Designing a minibinder for a universal stress protein

The target is a universal stress protein from Actinocatenispora.

Target sequence: MERIPPFIVVGIDGEESSIAALRWAVPEAWAHRARVLAVHAYSEPVVGDATMMPPDTFAHAEEVQRCALEWRDTALAALPEYPEAEVEVQVRLGPAGPVLTEAACGALLLVVGSHGRHPLHRLVYGSVSHYCVGHAPCPVVAVPFHRARVDAVR

Starting binder sequence: MRFELKRKSEDELELEIEYNGKKLTLSVIKPGDELFVLTSEGNFFVEVSEDGKELYVYEVPRR

Here is the predicted structure of the unmutated complex.
Amino acid sequence: MERIPPFIVVGIDGEESSIAALRWAVPEAWAHRARVLAVHAYSEPVVGDATMMPPDTFAHAEEVQRCALEWRDTALAALPEYPEAEVEVQVRLGPAGPVLTEAACGALLLVVGSHGRHPLHRLVYGSVSHYCVGHAPCPVVAVPFHRARVDAVR
Amino acid sequence: MRFELKRKSEDELELEIEYNGKKLTLSVIKPGDELFVLTSEGNFFVEVSEDGKELYVYEVPRR
């Protein structure tokens, strides 16, 4: 029986919450013998009527890819016990919700960062969390990141 | 929908979630962890006690 190798999708955008989400997901993927697909949704660098002088979209995508690889490296640096974790980084043009839910087709899990407020049991909706509530093809885990709990400047 | 917390070691827990005839296992849960779990049967906030012995589950509104 031939199947796509198991994988977990993580949405990343350079925010500390998304890097924490990636750090959370790597051990989980390892426990499932799954790969991690870290996906970043990005926007075009130019809008409006740039008189059809579009930016160099290839150079922009390469720059976005370099940034996303740095985010992955930051997450993995905090996980030395998983030196062989397979984390693929993809950057995709488009809005984050649709991009991530499409990437999560066939995935075991979609993982995203959240600034949710625990006492109110509210998921603080970024575009991804809001979109995923009704559209994700697999379970979604949103990992709360609380700056006040982490050594915030007093 | 059913949530079950199991201890694997002193600081390593497992959260099993049964939903819509399926099973999701989160294998690297730690005492004090908090996370949102969004499924086809509902959205939940899950909190593990600091001693790792209790699981608190709160349903959160769908959109």

Every structure shown or described, and every effect of a sequence change, is computed rather than measured.

Binder Leu38 packs against target Leu123 and Val140 and pairs its backbone with Val140. Does the Leu38→Ile mutant hold the target more tightly? Seemingly not; its predicted grip loosens. Ile38 keeps Val140 and meets target Ser129 and Val133, but loses Leu123. Branching next to the backbone may limit its reach, and the starting design remains the running best.

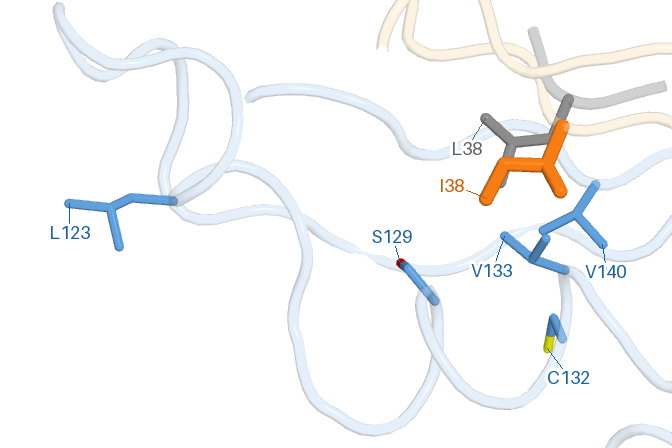
Leu38→Ile near target Leu123, Val133 and Val140, with the old side chain gray, the new one orange and target residues blue. Each close-up shows one of several predicted models, with close polar atoms joined by dashes; a bond that most other predictions lack is treated as absent in the text.

Binder Leu35 rests on target Val141. Would Leu35→Asp make the binder stick better? No, predicted binding is far worse. No reliable bound structure emerges, probably because burying a charge against a hydrophobic strand is costly.

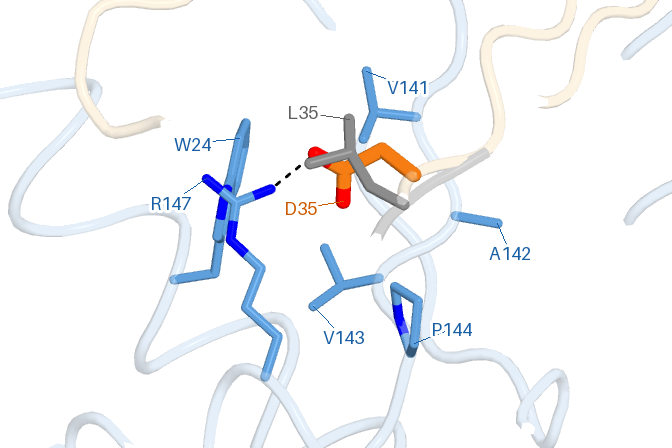
Leu35→Asp beside target Trp24 and Val141.

Binder Arg63, at the chain's end, only grazes target His130. Is predicted binding preserved, improved or reduced following Arg63→Asp? Preserved. Asp63 just brushes target Arg122 and His130, so charge seems to matter little at this fringe. The mutation is not kept.

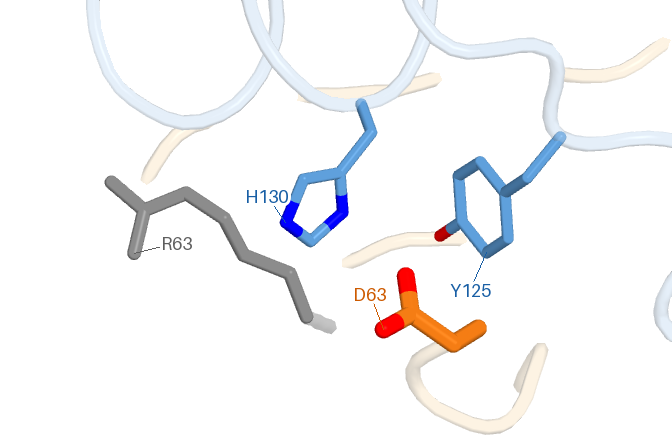
Arg63→Asp near target Tyr125 and His130, with the old binder laid onto the new pose.

Binder Leu35 contacts target Val141, and Leu38 contacts Leu123 and Val140. Does Leu35→Ile + Leu38→Val tighten the hold? Seemingly not; the modelled hold weakens. The binder shifts, with Ile35 still on Val141 and Val38 trading Leu123 for Val133. Both new side chains branch next to the backbone and may fit less well, though their effects cannot be separated here.

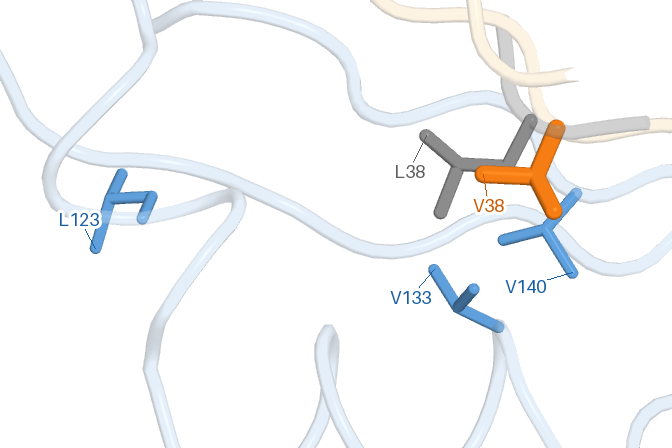
Leu38→Val with target Leu123, Val133 and Val140.

Binder Leu24 lies against target Leu109 and Pro139. Does Leu24→Ile help the binder stick? No, it makes predicted binding much worse. The mutant has no dependable placement on the target. Leucine and isoleucine are isomers, so this site appears sensitive to shape as well as hydrophobicity.

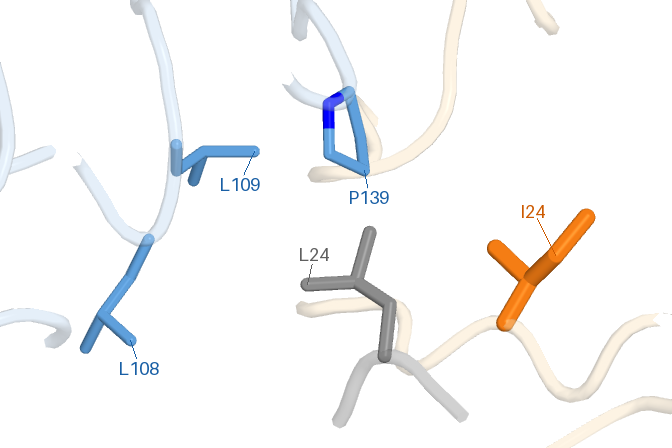
Leu24→Ile near target Leu109 and Pro139, with the mutant laid onto the earlier pose.

Binder Ile29 sits in a loop and has no consistent target contact. Is binding expected to be preserved, improved or reduced following Ile29→Leu? Improved. Leu29 lightly touches target Trp24, and binder Leu38 gains Val133. Leucine may extend more easily toward the tryptophan ring, although so light a contact is only a partial explanation. This mutant becomes the running best.

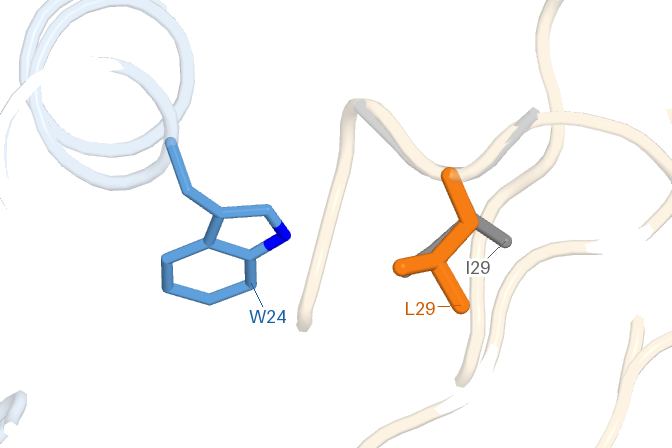
Ile29→Leu next to target Trp24.

Binder Thr25 makes a backbone hydrogen bond to target His32, while Leu35 sits on Val141. Does the Thr25→Asn + Leu35→Phe mutant grip more firmly? Seemingly not; its computed grip slackens. Asn25 keeps the bond, Phe35 spreads over target Trp24, Val141 and Val143, and binder Asn43 bonds to Tyr125. These added contacts do not explain the decline, and either mutation could be responsible.

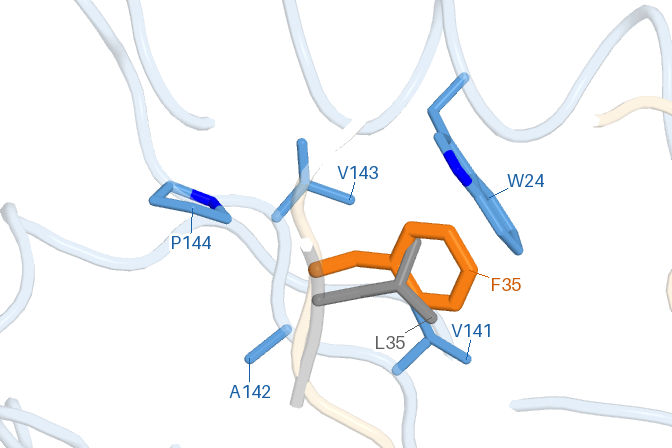
Leu35→Phe among target Trp24, Val141 and Val143.

Binder Ser27 has a backbone hydrogen bond to target Glu28, and Phe36 packs against target Ser114, Leu123 and Ala142. Would Ser27→Ala + Phe36→Gly improve binding? No, the prediction worsens. The binder moves, and Ala27 touches target Trp24 in place of the Glu28 bond. Gly36 retains only its backbone pairing with Ala142. Losing the ring's packing is a plausible cause, but the serine change may contribute.

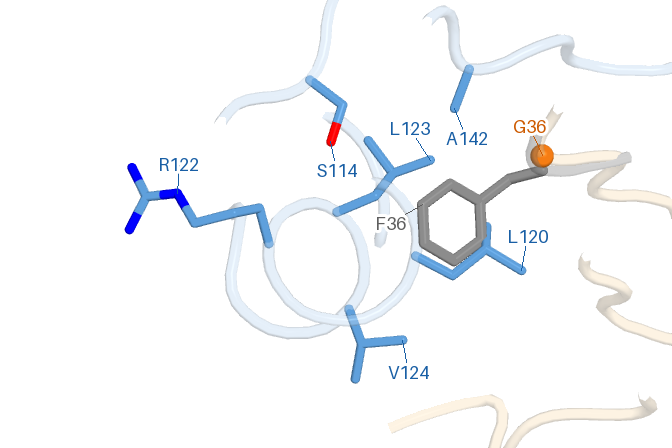
Phe36→Gly with target Ser114, Leu123 and Ala142.

In the running best, binder Leu35 still contacts target Val141. What happens to predicted binding following Leu35→Ile alone? It is reduced. Ile35 keeps Val141 and adds target Trp24, so lost contacts are not the explanation. Leucine's shape may simply sit more comfortably here.

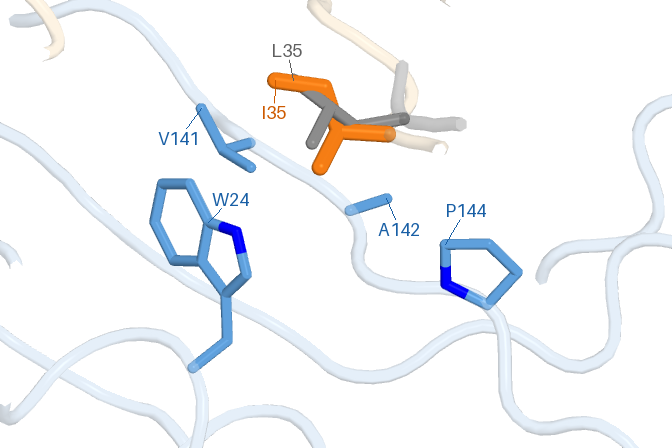
Leu35→Ile beside target Trp24 and Val141.

Binder Glu34 lies against target Arg117, whereas Glu47 makes no lasting contact. Does Glu34→Ile + Glu47→Leu give a tighter hold? Seemingly not; the predicted hold is far weaker. No trustworthy complex is obtained. Removing an acid beside the arginine could forfeit a charge attraction, though the mutation at 47 could also be to blame.

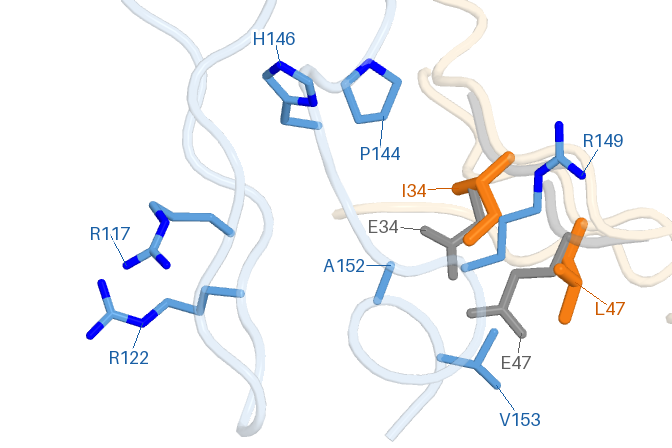
Glu34→Ile + Glu47→Leu, with target residues including Arg117, Arg122 and Arg149.

Binder Val28 touches target Pro27 and Glu28, with a backbone hydrogen bond to the latter, and Arg63 skims His130. Does Val28→Ala + Arg63→Gln make the binder stick better? Yes, it improves predicted binding. Ala28 keeps Pro27 and the bond, Gln63 settles against His130, and binder Phe45 gains target His121. A smaller residue may ease the loop against the target helix, but neither mutation can claim the gain alone. Both enter the running best.

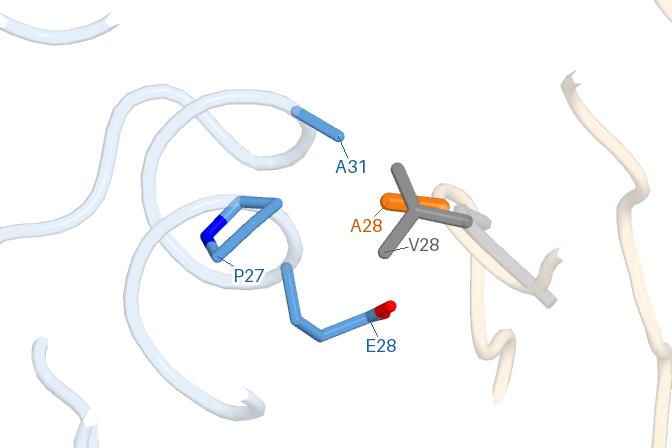
Val28→Ala against target Pro27, Glu28 and Ala31.

Binder Tyr19 packs against target Pro139, and Val60 is in faint contact with His121. Is modelled binding preserved, improved or reduced following Tyr19→Met + Val60→Pro? Reduced. Neither new residue keeps a regular contact, and the binder shifts. Aromatic rings stack well on proline, and proline restricts a loop's backbone, so either change could be costly.

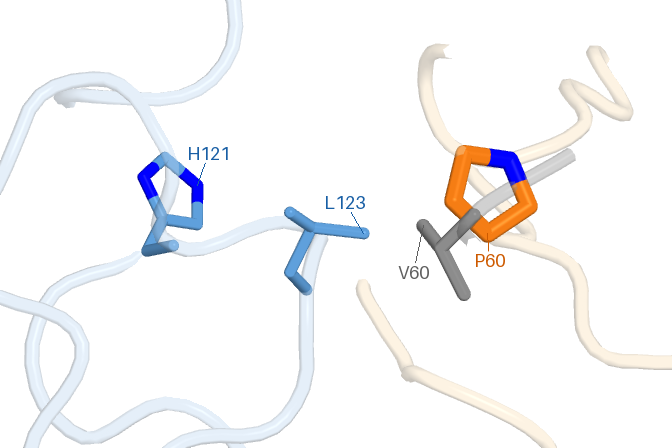
Val60→Pro near target His121 and Leu123.

Binder Leu26 nestles against Trp24 and Glu28 of a target helix. Does the Leu26→Ser mutant hold on more tightly? Seemingly not; its predicted grip loosens sharply. Its bound position becomes uncertain, perhaps because a small polar side chain leaves the tryptophan poorly covered.

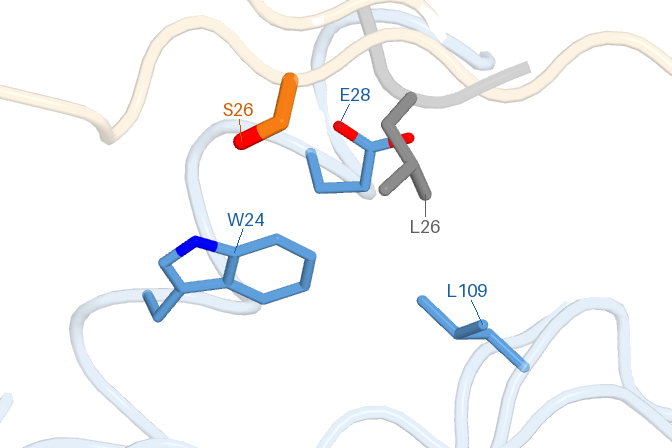
Leu26→Ser with target Trp24, Glu28 and Leu109.

Would Leu26→Asn, at that same contact with target Trp24 and Glu28, make the binder stick better? No, computed binding is much worse. Again no convincing complex appears. Asparagine is closer to leucine in size, so the two mutants together suggest a need for nonpolar character.

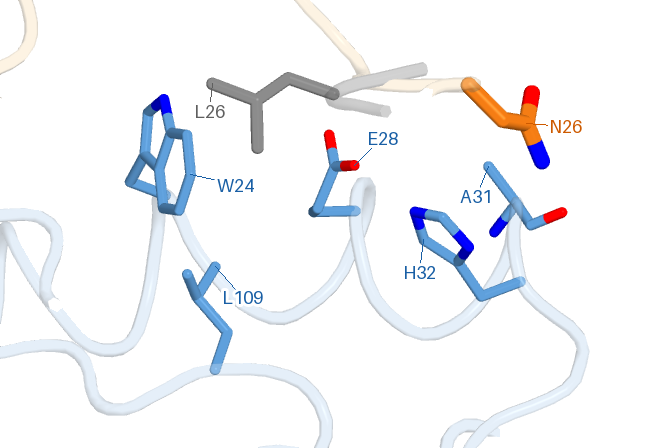
Leu26→Asn near target Trp24, Glu28 and Leu109, with the mutant laid onto the earlier pose.

Binder Thr25 meets target His32 through a backbone hydrogen bond. Is predicted binding preserved, improved or reduced following Thr25→Ala? Reduced. The bond survives, but neighboring Leu26 loses target Trp24. Threonine favors strands more than alanine or the asparagine tried earlier, so it may steady this segment.

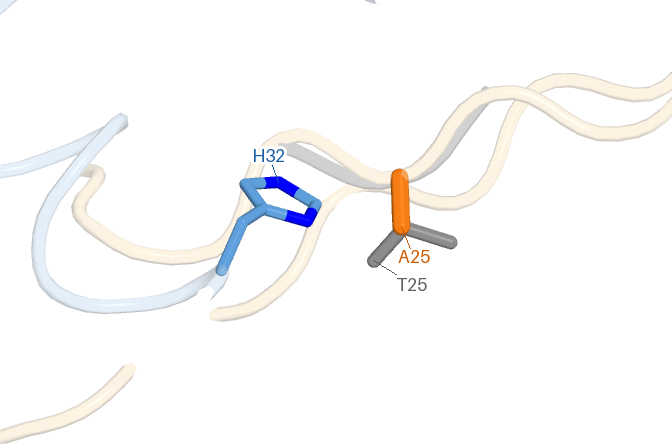
Thr25→Ala beside target His32.

Binder Leu38 now packs against target Val133 and Val140. Does Leu38→Asn strengthen the grip? Seemingly not; the modelled grip weakens. Asn38 keeps both contacts and adds hydrogen bonds to target Tyr125 and the Val140 backbone, while binder Leu26 and Phe45 each lose a contact. The new bonds probably do not repay the cost of taking an amide out of water into a greasy site.

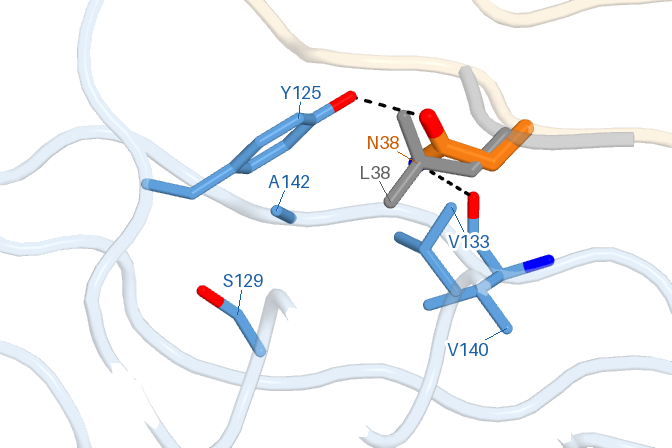
Leu38→Asn among target Tyr125, Val133 and Val140.

In the running best, binder Leu29 leans on target Trp24. Does Leu29→Glu help it stick? No, binding is predicted to be far worse. The mutant cannot be placed with confidence. A carboxylate is probably a poor partner for the tryptophan's face, and the nearby target Glu28 may repel it.

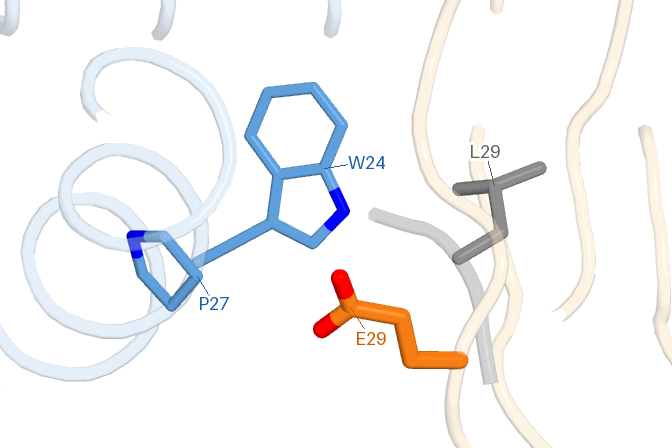
Leu29→Glu near target Trp24 and Pro27.

Binder Leu38 remains against target Val133 and Val140. How does predicted binding respond to Leu38→Phe? It improves. Phe38 retains those contacts and the backbone pairing, and also reaches target Leu123. The ring seems to fill this hydrophobic site more fully than leucine, isoleucine, valine or asparagine. This mutant is the new running best.

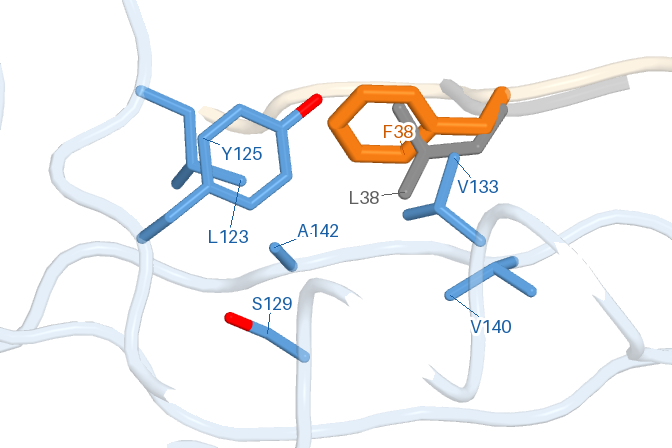
Leu38→Phe among target Leu123, Val133 and Val140.

Binder Leu35 now touches target Trp24 and Val141, while Val60 brushes His121. Does the Leu35→Ile + Val60→Leu mutant hold on more tightly? Seemingly not; its expected grip is looser. Both positions keep their partners, so the contacts offer no explanation. Ile35 is the likelier cause, since it was also unfavorable alone.

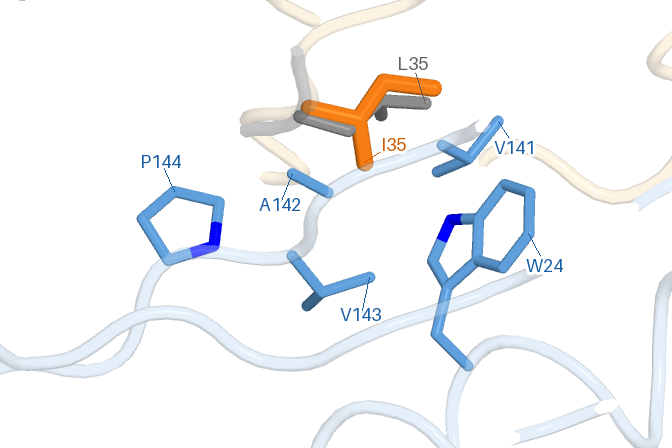
Leu35→Ile with target Trp24, Val141 and Val143.

The overall best design carries Val28→Ala + Ile29→Leu + Leu38→Phe + Arg63→Gln. It is predicted to bind far better than the start, with a confidently modelled interface.

Final binder sequence: MRFELKRKSEDELELEIEYNGKKLTLSALKPGDELFVFTSEGNFFVEVSEDGKELYVYEVPRQ

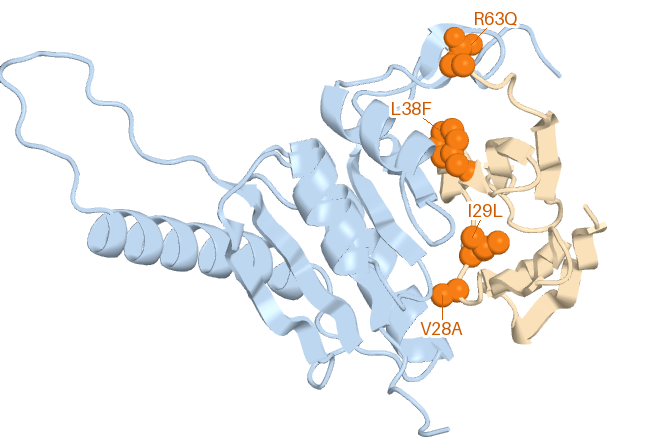
The final complex, with the target pale blue, the binder pale orange and the side chains changed from the start as orange spheres.

The predictions favor a binder that pairs a strand with the target's, through backbone hydrogen bonds from binder positions 36 and 38 to target Ala142 and Val140. Large hydrophobic side chains suit this strand. Phenylalanine does best at 38, against target Leu123, Val133 and Val140, and Phe36 covers the target's Arg117, His121, Arg122, Leu123 and Pro144. Between them, position 35 prefers leucine against target Trp24 and Val141.

Nearby, the predictions favor binder Leu24 on target Leu109 and Pro139, Thr25 beside His32, and Leu26 and Leu29 by the helix bearing Trp24, although the final model does not show either touching the tryptophan firmly. Binder Ala28 and Gln63 are supported only as a pair. Binder Tyr19 on target Pro139 and Glu34, which ends up in a salt bridge with Arg117, look worth keeping, though neither they nor Phe36 were mutated alone.

The changes to avoid, by these predictions, are polar or charged residues at binder positions 26, 29, 35 and 38, and isoleucine in place of leucine at 24, 35 and 38. An extra contact or hydrogen bond is no assurance of better predicted binding, and the shape and hydrophobicity of the side chain appear to matter more.